# Tuning an antibody Fv against ribosomal protein L6

This site on 50S ribosomal protein L6 mixes arginines and acidic residues with aromatic rings and prolines. Charged groups are costly to pull out of water unless they find polar partners, while the rings offer surfaces to cover, so a binder faces both demands side by side. Nothing here has been made or tested: structures and binding effects alike are computed.

Target sequence: MVIGVTEGFTKKLQLVGVGYRAAVKGNVINLSLGFSHPVDHQLPAGITAECPTQTEIVLKGADKQVIGQVAADLRAYRRPEPYKGKGVRYADEVVRTKEAKKK

Starting Fv: VH: EVQLVQSGAEVKKPGASVKVSCKASGYTPTVYIDHWVRQAPGQGLEWIGGIMAVIDKTFYRRKFQGRVTMTADTSTSTVYMELSSLRSEDTAVYYCAREIPTEGYNIKYWGQGTLVTVSS VL: DVQVTQSPSSLSASVGDRVTITCRSSQSLLYYDGKNYLSWYLHKPGKAPQLLIYEASNRESGVPDRFSGSGSGTDFTLTISSLQPEDFATYYCQQSATQLYTFGQGTKVEIK

Predicted starting complex, target first:
């Protein structure tokens, strides 16, 4: 079997938090992030997205910089909090939990 | 780049309100946060709060909660900060500033500042 | 709230001196992505603050090489390797690790 691979880049994001959800319809990512309204994020040309689960977003495209920009924009809507990691984060991101520090 | 131009100086009496405007021009990214920072005479910089206009989300320092309101009019690229129940201690230069999170989580673009004087 | 505290509050120095300013945070600013969300600003009377250093050690575009930042976690340092006449100003550290940003109290660098 010849694997026909189109050169491209992927970036994965994860939503962490109760009720946080993502869905894709065409070229729009809809995010439920605990704001009063969902966020509709328009994808630029050449970038596609899919949600393998309600809490996962996979971005695909040929331009690594554009994928990186889209991923950063999505995360910026609700960046993860340091203590519990609630928010939009990159899937390979380590979120430091501050459970051992005495106040 | 991004340029921020603020409304002019204001003189107010104690108990009044002031509303400072900040008009952005140049590049408008998908996600940005507009911050307000003040410096009272002889004091350091004090972060007041910020607004993410795209989703109308505000963040206020607890000290200002209940006295500050930040709003935005995206059709005119203008953000506003209104501070009520003014006291002499609110005399300061007020800066608007823009953070573009995809350029780092830092406040890079600054307005020229607006002097607000509260005196009887 | 995350507190950031600078030391010293002021200092006197001559042109050519090496200047070191410290910033200590009440909690770690080392975040989920391996970055430290601590910035340094220069502020002169009558001018807007100017970003010098972001992410603890990254020099902003157009900032001279004599400015450098270092540190991680709770302890951070701004160094000016050879003070120039235009460097007499007040310097601020600022954390952006949380959504409620905090400035240090400032360090005034005065001519000796």
């Amino acid at each position: 079997m010849v694997i026909g691979v189109t050169e491209g880049f992927t970036k994965k994001l994860q939503l962490v938090g109760v009720g946080y959800r993502a869905a894709v319809k065409g070229n729009v990512i809809n995010l439920s992030l605990g704001f009063s309204h969902p966020v509709d994020h328009q994808l630029p040309a050449g970038i596609t997205a899919e949600c393998p689960t309600q809490t996962e977003i996979v971005l695909k495209g040929a331009d690594k910089q554009v994928i990186g920009q889209v991923a950063a924009d999505l995360r910026a809507y609700r960046r993860p909090e340091p203590y519990k990691g609630k928010g939009v984060r990159y899937a390979d991101e380590v979120v430091r939990t501050k459970e051992a520090k005495k106040k | 780049e991004v340029q921020l131009v603020q409304s002019g100086a204001e003189v107010k009496k104690p108990g009044a309100s002031v509303k400072v405007s900040c008009k952005a021009s140049g590049y408008t990214p998908t996600v940005y946060i507009d911050h307000w920072v003040r410096q009272a005479p002889g004091q350091g910089l004090e972060w007041i709060g910020g607004i993410m206009a795209v989703i109308d989300k505000t963040f206020y320092r607890r000290k200002f909660q209940g006295r500050v309101t930040m709003t935005a009019d995206t059709s005119t690229s203008t953000v506003y900060m209104e501070l009520s129940s003014l006291r002499s201690e609110d005399t300061a230069v007020y800066y608007c500033a823009r953070e573009i999170p995809t350029e780092g989580y830092n406040i890079k673009y600054w307005g020229q500042g607006t002097l607000v004087t509260v005196s009887s | 709230d995350v507190q950031v505290t600078q030391s010293p509050s002021s200092l006197s120095a001559s042109v050519g001196d090496r200047v070191t300013i410290t910033c200590r945070s009440s909690q770690s600013l080392l975040y989920y992505d391996g970055k430290n969300y601590l910035s340094w600003y220069l502020h002169k009377p009558g001018k807007a603050p100017q970003l010098l250093i972001y992410e603890a050690s990254n020099r902003e575009s157009g900032v001279p090489d004599r400015f450098s930042g270092s540190g991680s976690g709770t302890d951070f340092t701004l160094t000016i390797s050879s003070l120039q006449p235009e460097d007499f100003a007040t310097y601020y550290c600022q954390q952006s690790a949380t959504q409620l940003y905090t400035f240090g109290q400032g360090t005034k660098v005065e001519i000796k």

Numbering runs sequentially along each chain. Binder residues are marked VH or VL, and unmarked residues belong to the target. Each step is compared with the baseline, the best design so far.

## Step 1

Q: What does VH T102S, which removes a methyl group in CDR-H3, do?

A: The modelled interaction gets stronger, and the mutation is kept. Serine retains the hydrogen bond to Q69 but gives up packing against A72 and D73. Elsewhere, VL Y31 gains a hydrogen bond to R79, so the smaller residue may let the interface settle differently.

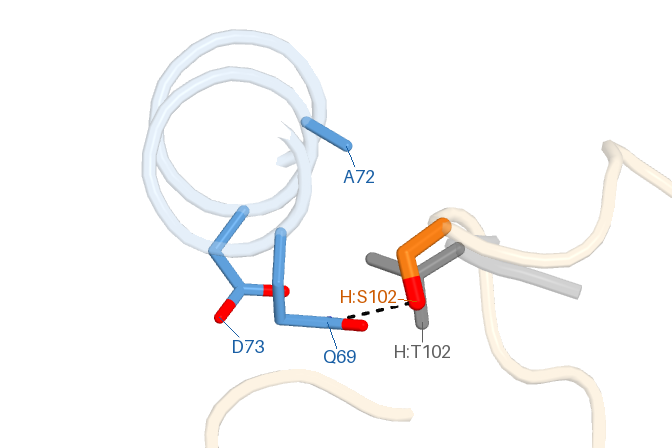
VH T102S near target Q69, A72 and D73, with the old side chain gray, the new one orange and the target blue. In every panel, a dashed line is a polar contact in that particular model; the text goes by what most predictions agree on, which may be fewer bonds.

## Step 2

Q: How does VH V31N + VL S96E, in CDR-H1 and CDR-L3, fare?

A: The predicted interaction weakens, so the baseline stays. Asparagine packs against D73 and Y77 as valine does and adds a hydrogen bond to the D73 backbone, while glutamate keeps the backbone bond to R79. However, the bonds from VH S102 to Q69 and from VL Y31 to R79 disappear, perhaps outweighing the gains.

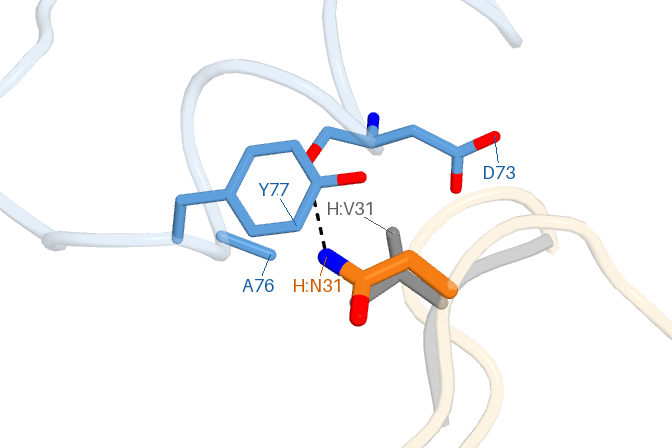
VH V31N beside target D73, A76 and Y77.

## Step 3

Q: What follows from VH D56G + VH K57R in CDR-H2?

A: The pair strengthens the modelled interaction and joins the baseline. Arginine lies against F35, like lysine, but also hydrogen-bonds to the Y77 backbone, which may offset its closeness to positive R78. VH position 56 has no lasting target contact before or after, though an indirect contribution is possible.

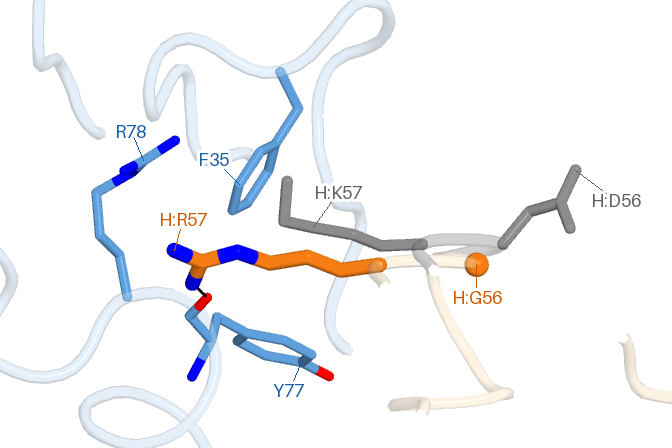
VH D56G + VH K57R with target F35, Y77 and R78.

## Step 4

Q: What if valine and threonine trade places, in VH V31T + VL T98V?

A: The computed interaction is weaker, and neither is kept. The new threonine preserves valine's packing and hydrogen-bonds to D73. VL position 98 only grazes the target either way, but neighbouring VL Q99 loses its packing against R79. An added hydrogen bond need not repay the cost of shedding water.

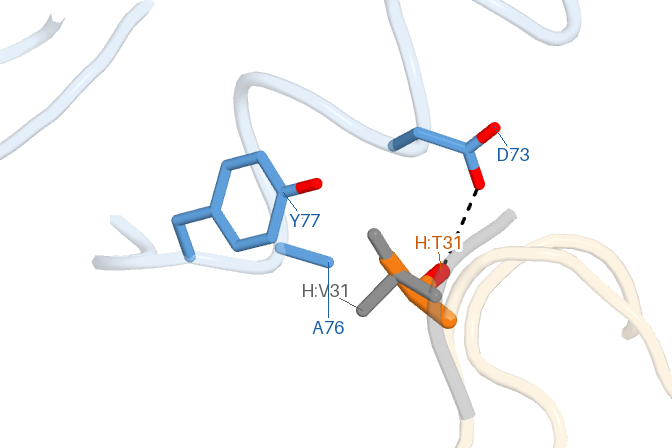
VH V31T with target D73, A76 and Y77.

## Step 5

Q: How does CDR-L1 respond to VL Y32W + VL Y37G?

A: The modelled interaction gets much weaker, and the baseline stands. Tryptophan extends tyrosine's contacts with P80 and R89 to P82, G85 and E93 through R96. Glycine loses a faint touch on R75, and VH R57 loses its bond to the Y77 backbone. Removing the VL Y37 ring may undermine the loop, but the mutations' effects cannot be separated.

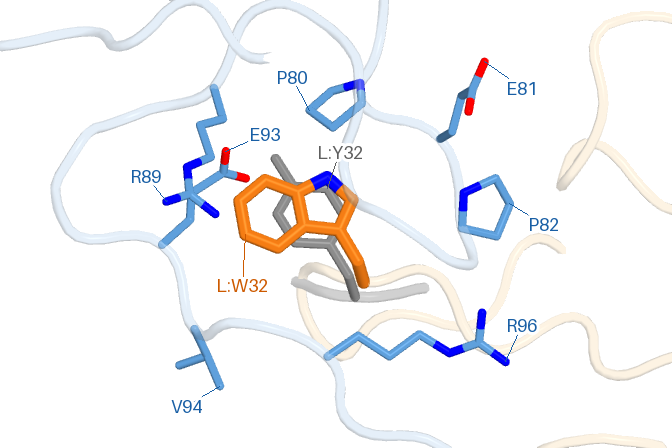
VL Y32W among target P80, P82, R89, E93, V94 and R96.

## Step 6

Q: What comes of the conservative pair VH V31I + VH R57K?

A: A weaker predicted interaction rules it out. Isoleucine adds contact with A76, but lysine drops arginine's hydrogen bond to the Y77 backbone. Together with step 3, this suggests that the bond matters.

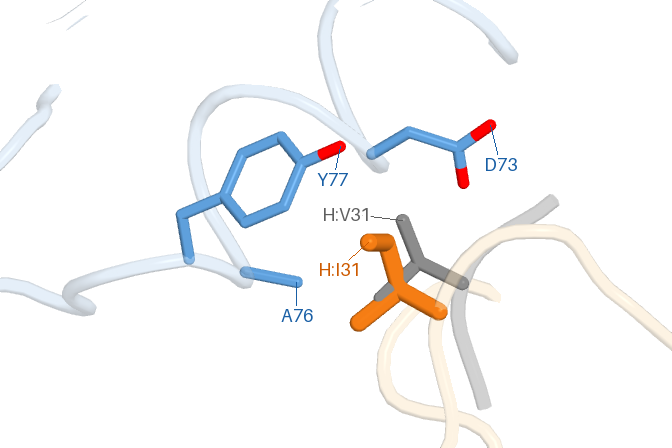
VH V31I next to target D73, A76 and Y77.

## Step 7

Q: What does VL T98S + VL Q99F do in CDR-L3?

A: It greatly weakens the modelled interaction and is discarded. Glutamine packs against R79, whereas phenylalanine merely brushes R78 and R79, and serine stays marginal. VH R57 and VH S102 also lose their hydrogen bonds, suggesting a disturbance beyond this loop.

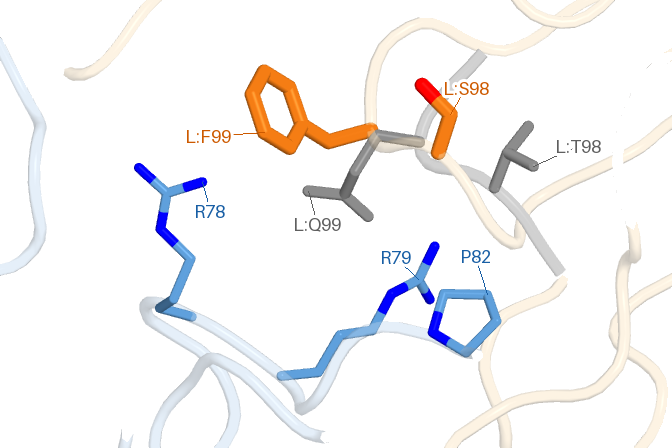
VL T98S + VL Q99F near target R78, R79 and P82.

## Step 8

Q: How about VH T30P + VH I107L, in CDR-H1 and CDR-H3?

A: The computed interaction grows stronger, and both carry forward. Proline only skims H41 and D73, where threonine packs against H41, and VH position 107 has no steady contact. These local contacts do not explain the gain. Among several distant shifts, VL Y32 acquires a hydrogen bond to the P82 backbone, which may contribute.

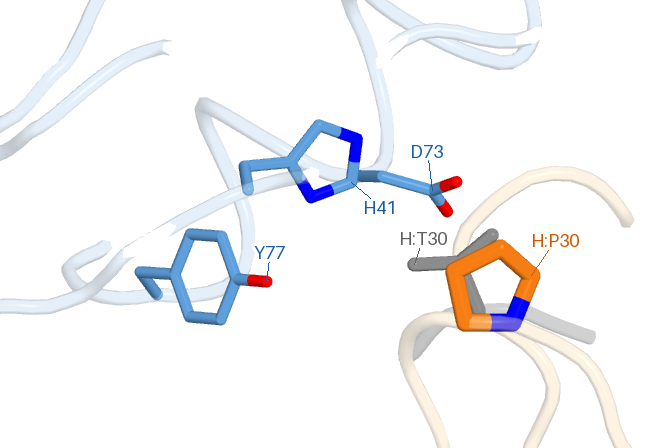
VH T30P with target H41, D73 and Y77.

## Step 9

Q: What happens with VH V54K + VL Y31A, in CDR-H2 and CDR-L1?

A: The modelled interaction gets stronger, making this the baseline. Valine hardly reaches Y77, but the longer lysine packs against it and forms a hydrogen bond. Alanine gives up tyrosine's contacts with R75 and R79, so those appear dispensable in this combination.

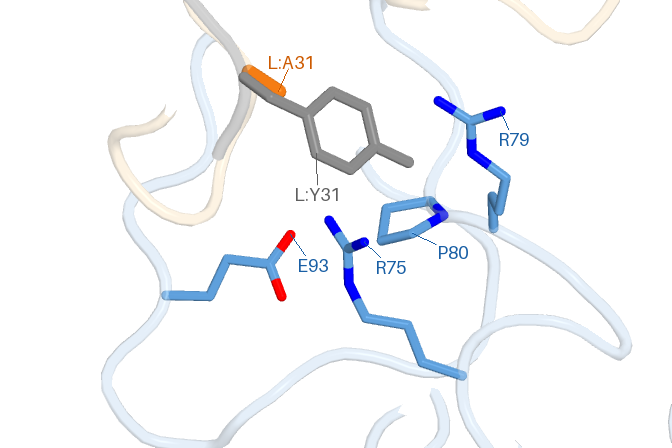
VL Y31A with target R75, R79, P80 and E93.

## Step 10

Q: Where does VH K54V + VL Q99Y lead?

A: The predicted interaction becomes far weaker, and the pair is dropped. Valine surrenders lysine's hold on Y77. Tyrosine rests against E81 instead of packing and hydrogen-bonding with R79 as glutamine does, and VL Y101 also loses its bond to R79. Either mutation could be responsible.

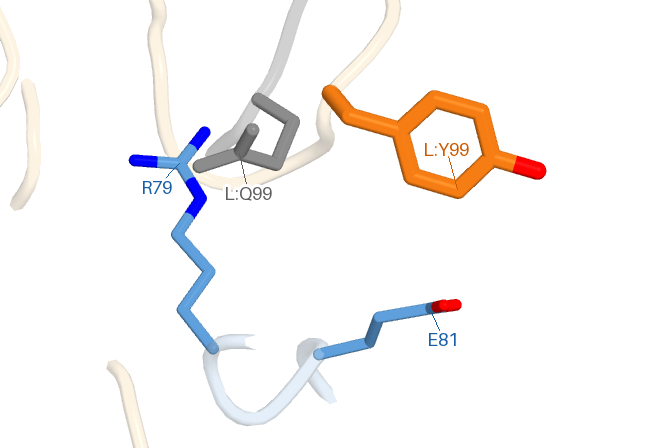
VL Q99Y beside target R79 and E81.

## Step 11

Q: What is the effect of VH R57E + VL Q99L?

A: The modelled interaction is much weaker, leaving the baseline unchanged. The variant cannot be placed reliably on the target, so its contacts are unknown. Glutamate might seem suited to nearby R78, but the pair removes the side chains that hydrogen-bond to the Y77 backbone and to R79, a plausible cost.

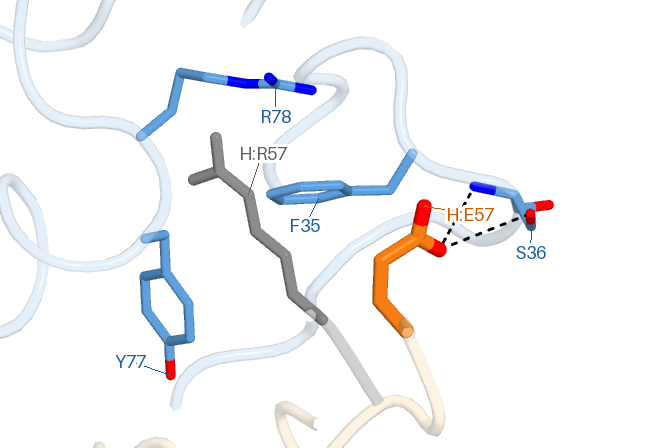
VH R57E with target F35, S36, Y77 and R78.

## Step 12

Q: How does VH Y105A + VL S96P, in CDR-H3 and CDR-L3, turn out?

A: The computed interaction weakens sharply, and neither is retained. Alanine loses tyrosine's hydrogen bond to R75 and most of its contact with R79. With proline, the backbone bond to R79 disappears, as does the bond from VL Q99. A new salt bridge between VH E99 and R79 apparently cannot compensate.

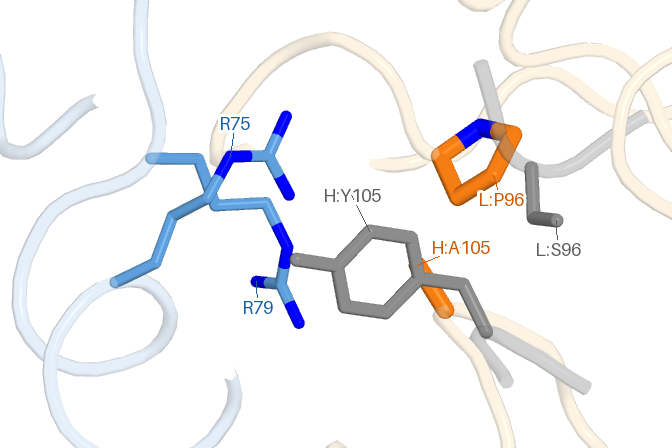
VH Y105A + VL S96P near target R75 and R79.

## Step 13

Q: What does a branched side chain in CDR-H2, VH M52I, change?

A: The modelled interaction stays about the same, and the baseline keeps methionine. Both residues pack against Y77, suggesting that either hydrophobic shape serves. New contacts from VH K54 to the D40 backbone and from VH P101 to A72 bring no clear benefit.

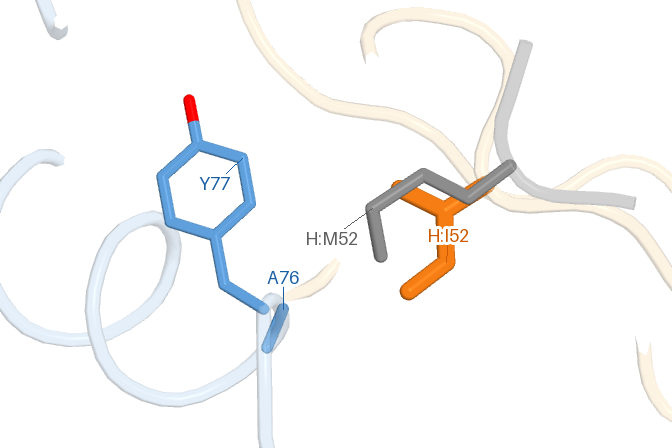
VH M52I beside target A76 and Y77.

## Step 14

Q: What results from VH Y105F + VL T98D?

A: The predicted interaction gets weaker, so both are set aside. Phenylalanine still packs against R79 but lacks the hydroxyl that bonds to R75. Aspartate scarcely meets R79 despite its opposite charge, and VL Q99 loses its grip there. The loss is milder than in step 12, possibly because the ring remains, although the partner mutations differ.

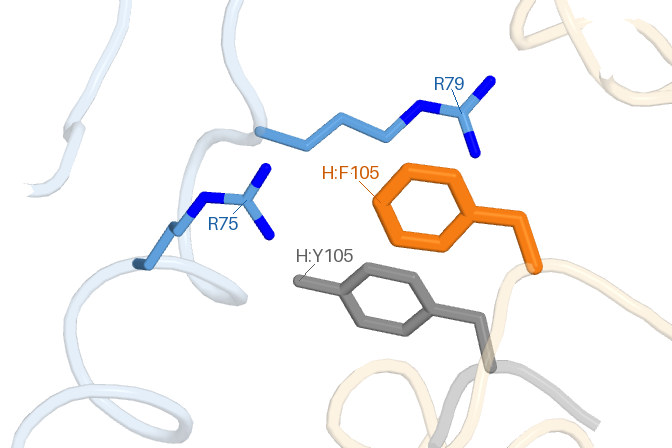
VH Y105F with target R75 and R79.

## Step 15

Q: How does VH V31I + VH R57K behave on the present baseline?

A: This time the modelled interaction is far weaker, and the pair is again rejected. Lysine again lacks the bond to the Y77 backbone and now sits near positive R78, while isoleucine gains no contact with A76. VL D33 also comes close to negative E93. These differences may explain the larger penalty.

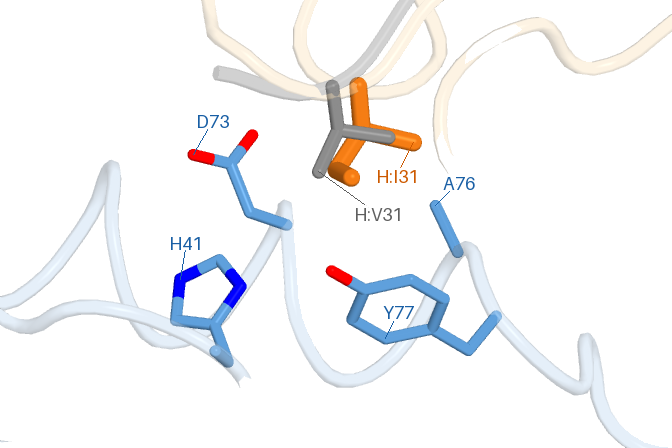
VH V31I among target H41, D73, A76 and Y77.

## Step 16

Q: What does VH R57F + VL S96Q produce?

A: The computed interaction gets much weaker, and the baseline holds. No dependable binding arrangement emerges, so new contacts cannot be read. Phenylalanine could in principle cover F35, but its side chain cannot replace arginine's hydrogen bond. Glutamine's share is unknown.

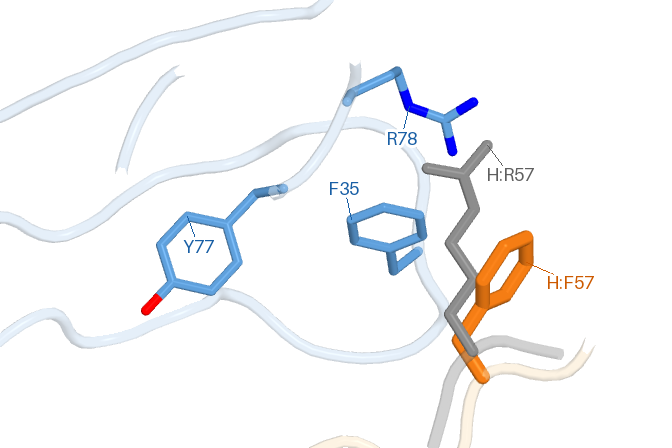
VH R57F laid onto the baseline's pose, with target F35, Y77 and R78.

## Step 17

Q: What if tyrosines become cations, in VH Y105K + VL Y32R?

A: A far weaker modelled interaction results, and neither is adopted. Lysine loses the bond to R75 and puts positive charge against R79. Arginine only skirts E93 through R96, where tyrosine packs, and abandons P80 and P82. VL S96 and VL Q99 also lose their bonds to R79. Repulsion and lost ring packing probably both contribute.

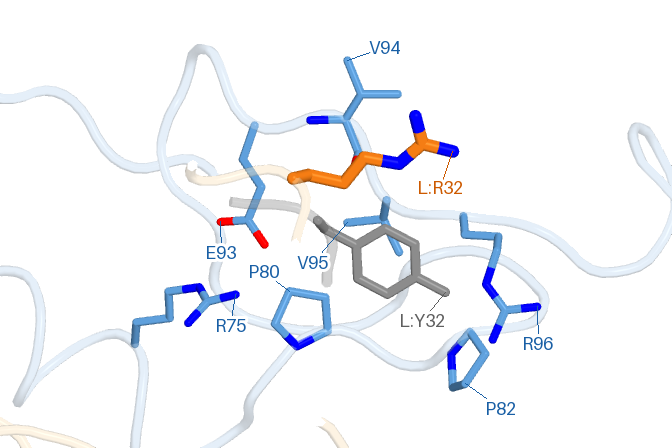
VL Y32R with target R75, P80, P82 and E93 through R96.

## The resulting design

The best design is the baseline from step 9, carrying VH T30P + V54K + D56G + K57R + T102S + I107L and VL Y31A. Its modelled interaction is far stronger than that of the starting Fv, and its interface is confidently predicted.

Final Fv: VH: EVQLVQSGAEVKKPGASVKVSCKASGYTPPVYIDHWVRQAPGQGLEWIGGIMAKIGRTFYRRKFQGRVTMTADTSTSTVYMELSSLRSEDTAVYYCAREIPSEGYNLKYWGQGTLVTVSS VL: DVQVTQSPSSLSASVGDRVTITCRSSQSLLAYDGKNYLSWYLHKPGKAPQLLIYEASNRESGVPDRFSGSGSGTDFTLTISSLQPEDFATYYCQQSATQLYTFGQGTKVEIK

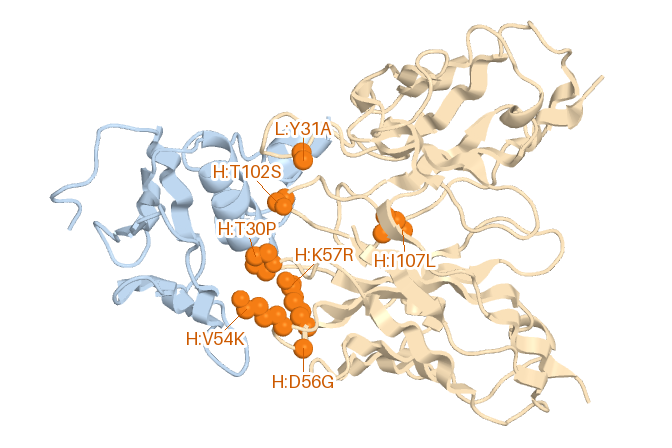
The whole final complex, with the target pale blue, the binder pale orange and the mutated side chains as orange spheres.

## What this target wants

Most mutations come in pairs, so preferences at single positions are inferences. Around F35 and Y77, the predictions favor hydrophobic packing from VH V31, VH M52 and VH I55, with isoleucine tolerated at VH position 52. Beside these, they favor long hydrogen-bond donors: VH K54 for Y77 and VH R57 for its backbone.

Around R75 and R79, they favor well-placed polar partners. VH Y105 offers a hydroxyl to R75 and a ring to R79, and VL D33 forms a salt bridge with R75. VL Q99, VL Y101 and the VL S96 backbone hydrogen-bond to R79. Elsewhere, they favor tyrosine at VL position 32, covering P80, P82 and E93 through R96, and a small serine at VH position 102 beside Q69.

The predictions argue against replacing VH R57 or VH Y105, putting aromatic or hydrophobic residues in place of VL Q99, and choosing a mutation solely because it adds contacts or offers an opposite charge.